# Fitting an antibody Fv to an AIG2-like domain

The target is a gamma-glutamylcyclotransferase AIG2-like domain-containing protein: MSKTIVAVYGTLLSGLHNHTLLEMHPDEVKFLGKGLADFYAIMYSAGGFPILSFVEPEYRPVVELYEVGEKTLKLLDQLEGYPGWYDRQERNFIGQTGEKIRAFIYFQNHAQDLDVVPLGDWRKYREGGNR

The starting binder is an antibody Fv with a heavy and a light chain: VH: EVQLVQSGAEVKKPGASVKVSCKASGYNFTDYFMYWVRQAPGQGLEWIGEIYNDIDYTNFNEKFKSRATLTVDTSTSTAYLELSSLRSEDTAVYYCAREPRPAYWGQGTLVTVSS VL: DIQMTQSPSSLSASVGDRVTITCKASQNINNALAWFQQKPGKAPKGLIRSASRLASGVPSRFSGSGSGTDFTLTISSLQPEDFATYYCQQYYTLYPTFGQGTKVEIK

Co-folded model of the target and the binder:
Amino acid sequence: MSKTIVAVYGTLLSGLHNHTLLEMHPDEVKFLGKGLADFYAIMYSAGGFPILSFVEPEYRPVVELYEVGEKTLKLLDQLEGYPGWYDRQERNFIGQTGEKIRAFIYFQNHAQDLDVVPLGDWRKYREGGNR
Amino acid sequence: EVQLVQSGAEVKKPGASVKVSCKASGYNFTDYFMYWVRQAPGQGLEWIGEIYNDIDYTNFNEKFKSRATLTVDTSTSTAYLELSSLRSEDTAVYYCAREPRPAYWGQGTLVTVSS
Amino acid sequence: DIQMTQSPSSLSASVGDRVTITCKASQNINNALAWFQQKPGKAPKGLIRSASRLASGVPSRFSGSGSGTDFTLTISSLQPEDFATYYCQQYYTLYPTFGQGTKVEIK
Repeated sequence: MSKTIVAVYGTLLSGLHNHTLLEMHPDEVKFLGKGLADFYAIMYSAGGFPILSFVEPEYRPVVELYEVGEKTLKLLDQLEGYPGWYDRQERNFIGQTGEKIRAFIYFQNHAQDLDVVPLGDWRKYREGGNR
Repeated sequence: EVQLVQSGAEVKKPGASVKVSCKASGYNFTDYFMYWVRQAPGQGLEWIGEIYNDIDYTNFNEKFKSRATLTVDTSTSTAYLELSSLRSEDTAVYYCAREPRPAYWGQGTLVTVSS
Repeated sequence: DIQMTQSPSSLSASVGDRVTITCKASQNINNALAWFQQKPGKAPKGLIRSASRLASGVPSRFSGSGSGTDFTLTISSLQPEDFATYYCQQYYTLYPTFGQGTKVEIK
């Protein structure tokens, strides 16, 4: 009954290694499509995973939006180390047809002196974007 | 070598429409927003609206919302601004510009609206 | 709408002078502020984003500072090519607005 929408931008993206957490309880998970943040943030690379930070507005992060149930949200919180490592905050996103969607997004504002992920797009950064 | 190359100057009568093109090169066209900004002679900059090429998203300054249309052709990496029901106050140089800020800008397209 | 107010509207300066332009927002915009340079007959050119981050290829004599409502563009040693009109722009909201411009002229 209770549903939560989450926006993912890193290792949880479809086709990436941690995406399986979104597949463990498929009866409570619905893919809502690709989305765009209705806000500016900065994305850093920590090598194997990204860190989203609200400290400096650079890009509108590109995300995937998922409706999730309580079991899945708990798995995501464990992966992200919420509330200790990452925090999560409800923000506005723009869905594929221009609709506004409120979703939780994980972030950490303490990162510094890391490489900036261009465009706020982790998948393209990992692929070495040839442009 | 990001480049935005706009269509040439236009002379229009009041009540007509104009369509300005902006051809992009030197980057992945669908990764970025395209902004449209205008500047009337001797005046400052006025934001018209934006389009995001990867999803079906447009956003407009309320002043232009009823008269402006933004489109893209991803096969040619070209963005378009169409402004209808032209008035003499619409005489301006129209610019396209790319995110992130500071953006790369096109060279401008002068649109003159005169009787 | 967030109103952006620049000061001064114009100034006269000599080559080598330190030039300071201010921009004030009608509400808190954090550091979501860009600066542009425009020469007569030319498109604007981006100088600074996020209040203080120089765009690629912009000379280090340009710097930006501030957060919240009060922002400053500084040219540490004015060069002949720096005579232009300068604009600030907020992008804190998805409805960006520009300052009215500051013209920097030869003294």

Numbering runs sequentially along each chain, not by an antibody scheme. Binder residues are marked heavy or light, and all others belong to the target.

The site is mostly loops, with some strand and helix. In the starting model, the heavy CDRs and light CDR-L3 surround target Y40 and R60. The light chain also faces an acidic loop at E56, P57 and E58, while the heavy chain reaches hydrophobic L36, I94 and L119 and basic K34 and K124.

All structures and binding effects described here come from prediction, and none from a laboratory test. Each candidate is built on the working design, the best so far, and compared with it.

## The charged rim and the heavy-chain aromatics

The first candidate combines heavy Y52W and D54V with light R49G and S50D, and it ranks far lower. In CDR-H2, heavy Y52 originally rests on L36 and heavy D54 forms a salt bridge with K34. Light R49, a framework residue, pairs with E58, to which light S50 donates a hydrogen bond. The variant has no reliable placement, so its contacts are unknown. Removing salt bridges and adding an aspartate beside an acidic loop are plausible costs.

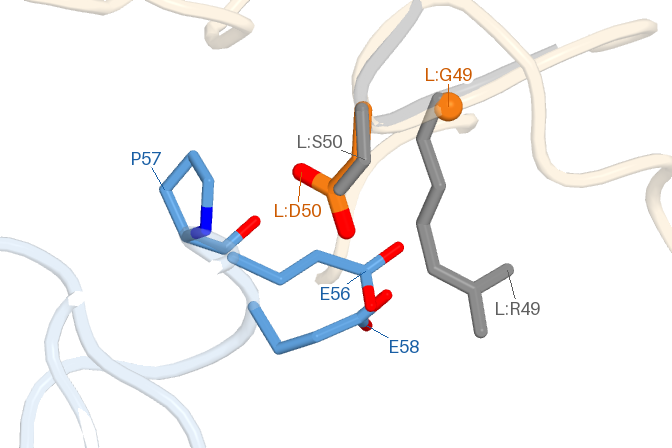
Light S50D and R49G overlaid on the earlier pose near target E56, P57 and E58, with old side chains gray, new ones orange and target residues blue. In every panel, a dashed line is a polar contact in that particular model; the text counts only contacts that most of the models share.

With heavy D31W, F33Y and Y57R plus light R49W, the modelled interface deteriorates sharply. Tryptophans replace the charged partners of K124 and E58. Heavy F33 in CDR-H1, which lies against L36 and R60, gains a hydroxyl, and heavy Y57 in CDR-H2 trades its ring beside I94 for a positive charge. No dependable pose emerges, and the blame cannot be divided.

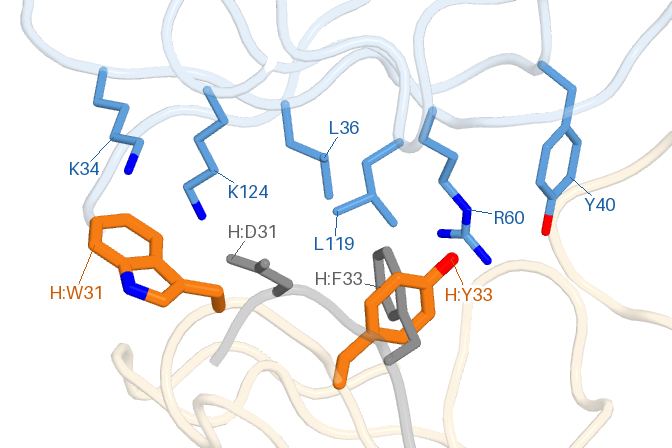
Heavy D31W and F33Y overlaid on the earlier pose near target L36, R60, L119 and K124.

Heavy Y57L alone is predicted to bind much worse. The tyrosine leans on I94, whereas the leucine variant finds no settled position. Leucine is hydrophobic too, so the ring's reach or flat shape probably matters.

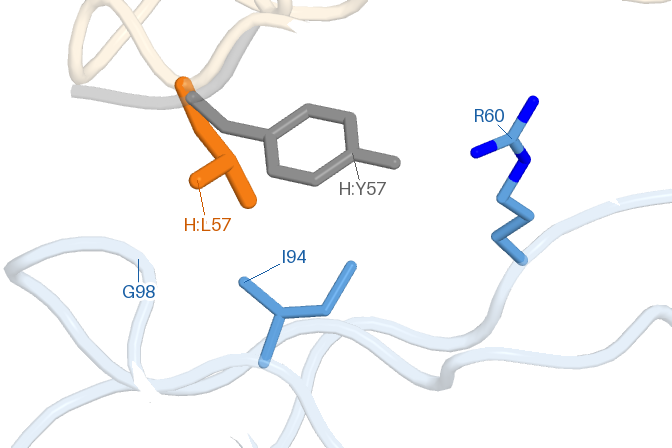
Heavy Y57L overlaid on the earlier pose near target R60, I94 and G98.

## Around target Y40 and R60

Heavy E99D, in CDR-H3, ranks about level with the working design and is not kept. The shorter acid still hydrogen-bonds to Y40 but gives up its close packing there and its salt bridge with R60. Heavy Y35 also loses its hydrogen bond to R60. These links seem individually less important than their chemistry suggests.

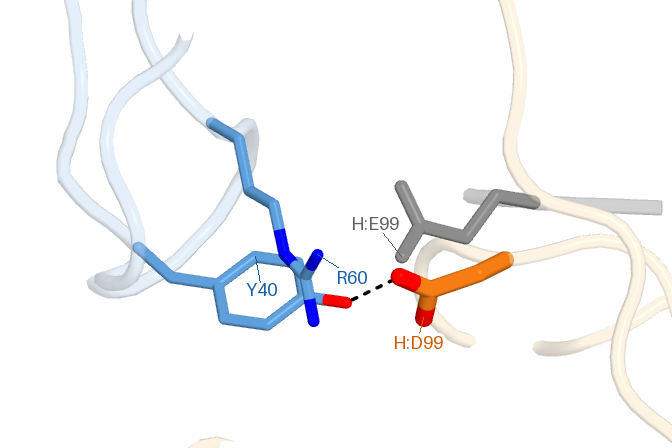
Heavy E99D with target Y40 and R60.

The next candidate carries heavy N28K and Y57D with light R53A and L94F, and it underperforms badly in silico. Heavy N28 only grazes K124, so lysine there may bring like charges together. Heavy Y57 loses the ring that meets I94, and light R53 can no longer pair with E56 and E58. Light L94 in CDR-L3, already against D38, Y40 and R60, grows larger. With no trustworthy pose, each remains only a suspect.

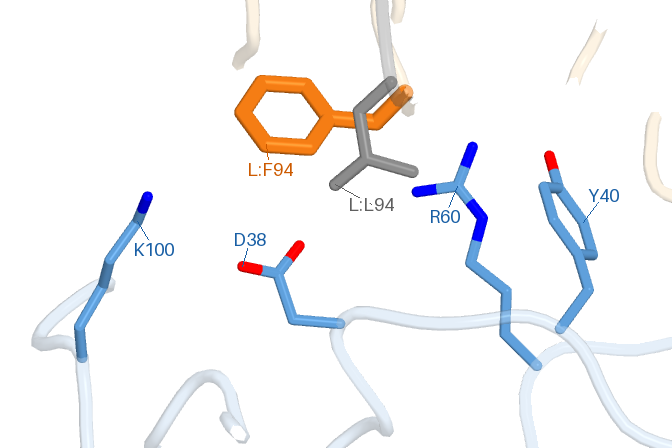
Light L94F overlaid on the earlier pose near target D38, Y40 and R60.

Heavy T58R scores far below the working design. This CDR-H2 threonine has no stable contact with the target, and the arginine variant cannot be placed with confidence. The contacts do not explain the drop.

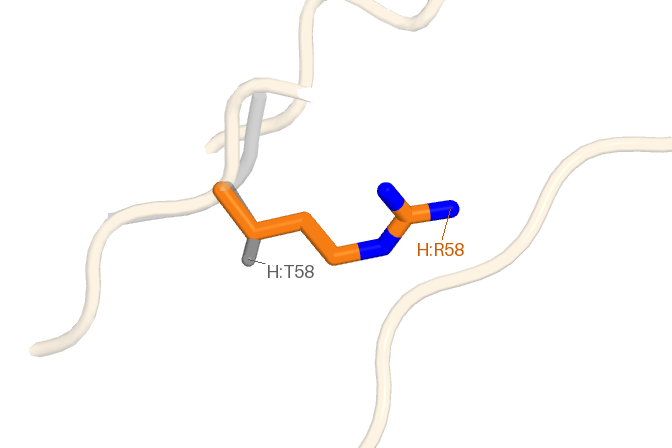
Heavy T58R overlaid on the earlier pose, with no target residue close enough to be drawn.

With light L94A, the modelled interface improves greatly. Leucine sits against D38, Y40 and R60, while alanine keeps only D38 and forms a main-chain hydrogen bond with it. The whole pose shifts. Heavy Y52 now hydrogen-bonds to D121 and heavy D54 meets K124, while heavy Y35 loses its bonds to Y40 and R60. Heavy Y57 lies along L36 and the I94–Q96 stretch. The leucine was probably holding the Fv out of a better seat, and this candidate becomes the working design.

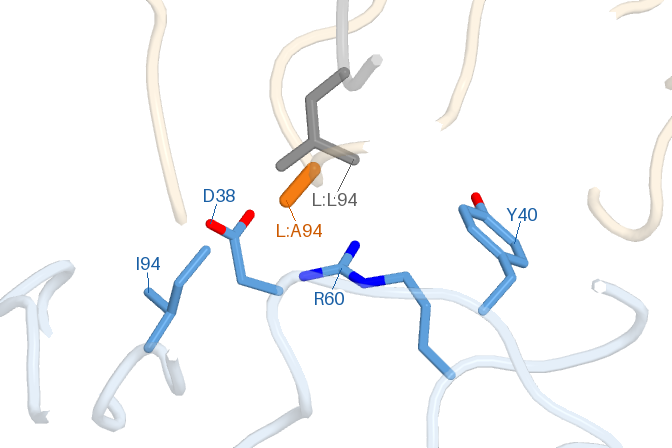
Light L94A with target D38, Y40, R60 and I94.

## CDR-H2 and the I94–G98 stretch

Heavy Y57L, tried on this new background, ranks lower. Tyrosine covers L36, I94, G95 and Q96 and hydrogen-bonds to R60, but leucine reaches only L36 and Q96. Nearby, heavy I55 slips away from G35 and V62. A broad ring appears to cover this surface better than a branched chain.

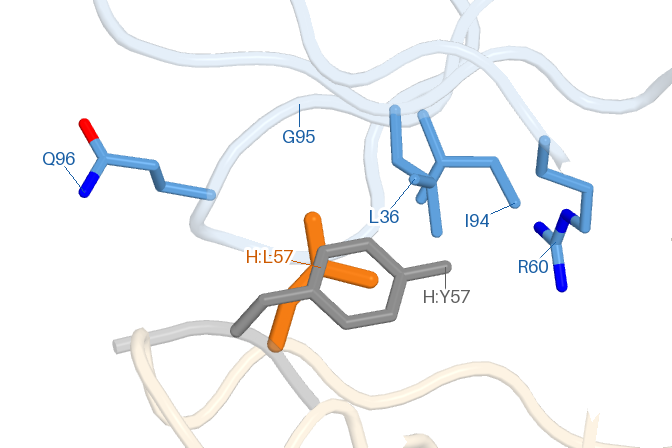
Heavy Y57L with target L36, R60, I94, G95 and Q96.

Together, heavy D56N, Y57L and N59L and light A94H are predicted to bind worse. Heavy position 56 loses a faint touch on Q96, and heavy L57 again misses I94, G95 and R60. Heavy L59 adds D38 and R60 to the I94 contact that asparagine makes. Light H94 keeps the main-chain bond with D38, so that bond does not require alanine, and adds a backbone hydrogen bond involving R60. The gains evidently fall short, and the loss of the ring, already costly alone, is a likely contributor.

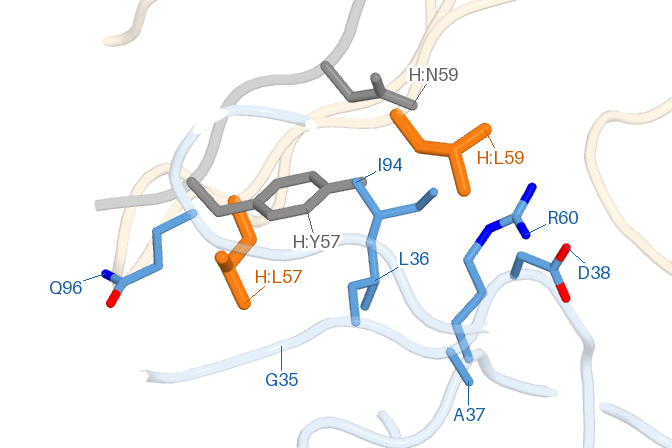
Heavy Y57L and N59L with target L36, D38, R60, I94 and Q96.

A candidate with heavy Y57F and E99D and light A55Q and Y91F scores below the working design. Heavy F57 retains L36, G95 and Q96 and gains G35, but loses I94 and the hydrogen bond to R60. Heavy D99 still bonds to Y40, light F91 stays against Y40 and P57, and light position 55 remains clear of the target. Elsewhere, heavy Y52 lets go of D121 and heavy D54 loosens against K124. Conservative changes can add up to a loss with no obvious single cause.

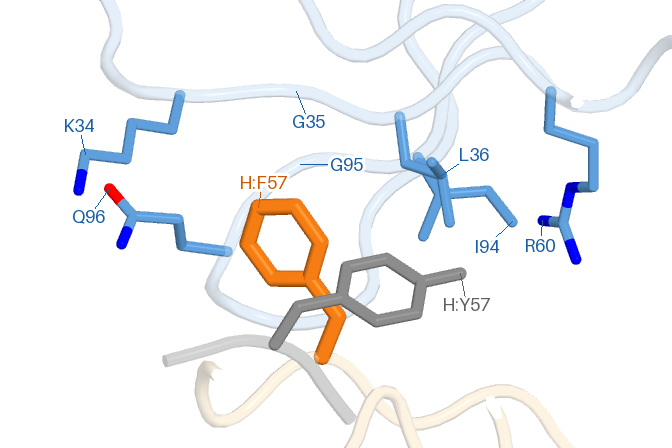
Heavy Y57F with target L36, R60, I94, G95 and Q96.

Heavy T58R, on the present background, outperforms the working design in silico and is carried forward. The threonine's main chain now hydrogen-bonds with that of Q96, and with arginine the pairing extends to G98. No salt bridge appears, so the benefit may lie in how the backbone settles. The same change ranked far lower before the pose shifted, when this position had no steady partner.

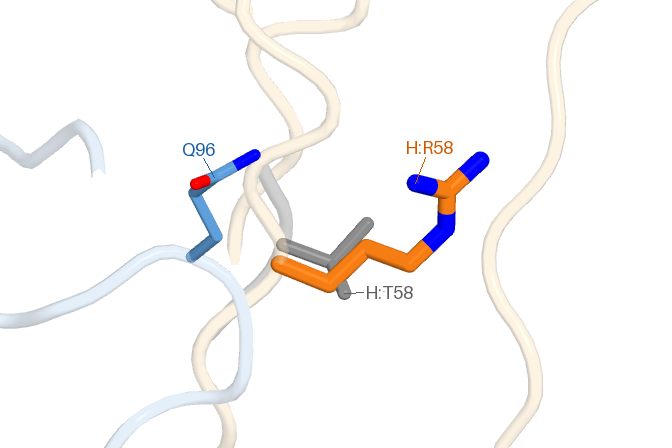
Heavy T58R with target Q96.

## The L36 patch and its neighbours

Heavy F33I and N53A, combined with light A32L and Y95L, rank higher, and all four enter the working design. Heavy F33 lies against R60, whereas isoleucine meets L36, a natural hydrophobic match. Light L32 in CDR-L1 contacts P57 as alanine did, with a larger nonpolar side chain. Heavy position 53 and light position 95 have no lasting target contact before or after. Light A94 gains further backbone hydrogen bonding to D38. Better hydrophobic fit is a reasonable explanation, but no single change can take the credit.

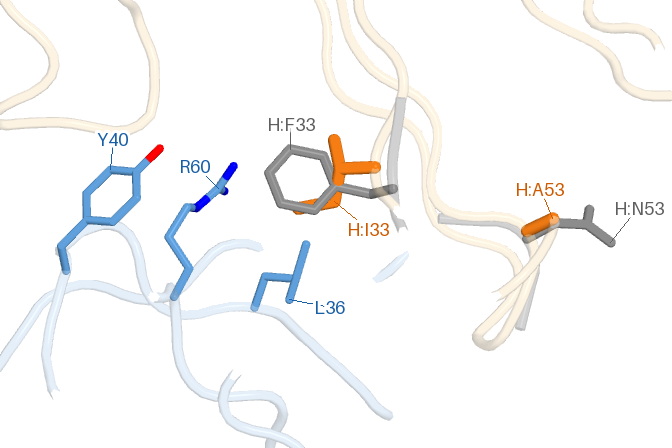
Heavy F33I and N53A with target L36, Y40 and R60.

Heavy Y57F by itself leaves the ranking essentially unchanged, and tyrosine stays. Phenylalanine preserves the contacts with L36, I94, G95 and Q96, losing only the hydrogen bond to R60. Set beside the leucine results, this suggests that the ring matters and the hydroxyl adds little.

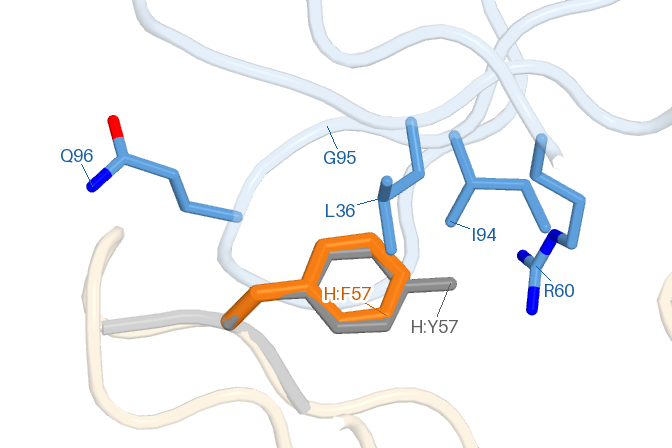
Heavy Y57F with target L36, R60, I94, G95 and Q96.

## The edge at D121 and K124

Heavy D54K is predicted to bind about as well and is not adopted. Aspartate forms a salt bridge with K124 while sitting near the like charge of D121. Lysine pairs with D121 instead. Because the target offers both charges here, the reversal probably just exchanges one partner for another.

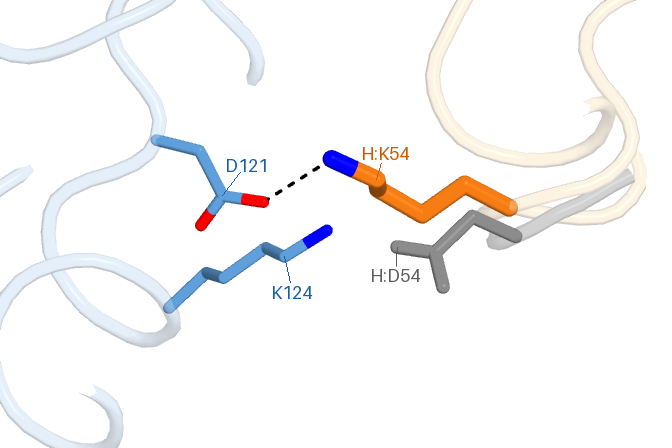
Heavy D54K with target D121 and K124.

Under heavy Y32I, Y52V and R58Y with light L32I, the modelled interface deteriorates, so the working design stands. Heavy I32 still meets L119, and light I32 still meets P57. Heavy Y58 keeps the main-chain bonds with Q96 and G98, which therefore are not unique to arginine. Heavy V52, however, hardly reaches L36 and cannot hydrogen-bond to D121, and heavy D31 loses its salt bridge with K124. A weakened edge is the likeliest explanation, though the changes are not tested separately.

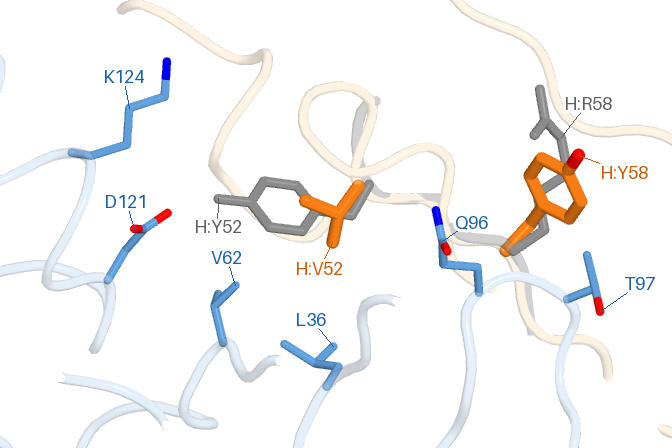
Heavy R58Y and Y52V with target L36, Q96, D121 and K124.

## What this target wants

The best design carries heavy F33I, N53A and T58R and light A32L, L94A and Y95L. It ranks far above the start, with a confidently predicted interface.

Its sequence is: VH: EVQLVQSGAEVKKPGASVKVSCKASGYNFTDYIMYWVRQAPGQGLEWIGEIYADIDYRNFNEKFKSRATLTVDTSTSTAYLELSSLRSEDTAVYYCAREPRPAYWGQGTLVTVSS VL: DIQMTQSPSSLSASVGDRVTITCKASQNINNLLAWFQQKPGKAPKGLIRSASRLASGVPSRFSGSGSGTDFTLTISSLQPEDFATYYCQQYYTALPTFGQGTKVEIK

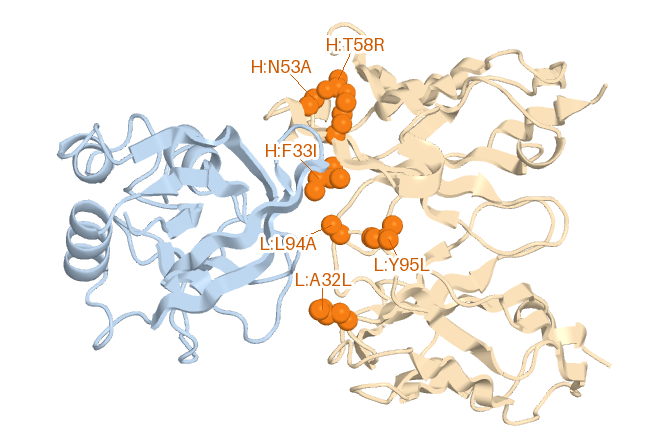
The final complex, with the target pale blue, the binder pale orange and the side chains that differ from the start as orange spheres.

The predictions favor a small side chain at light 94, with its backbone bonded to D38, and an aromatic ring at heavy 57 spanning L36 and I94–Q96. In that pose, they favor arginine at heavy 58, whose main chain pairs with Q96 and G98. Heavy I33 against L36 and light L32 against P57 also suit the model, though their support comes from a combined change.

Around this core, the model retains heavy Y52 between L36 and D121, heavy E99 and R101 hydrogen-bonded to Y40, and heavy E50 paired with R60. At the rim, acidic heavy D31 faces K124, and basic light R49 and R53 face the E56–E58 loop. Heavy 54 accepts either charge.

The predictions argue against leucine at heavy 57 or light 94. Less directly, they argue against shrinking heavy Y52 or stripping away the rim's salt bridges. They also warn against judging a change apart from its pose, since heavy T58R is predicted to harm one arrangement and help another.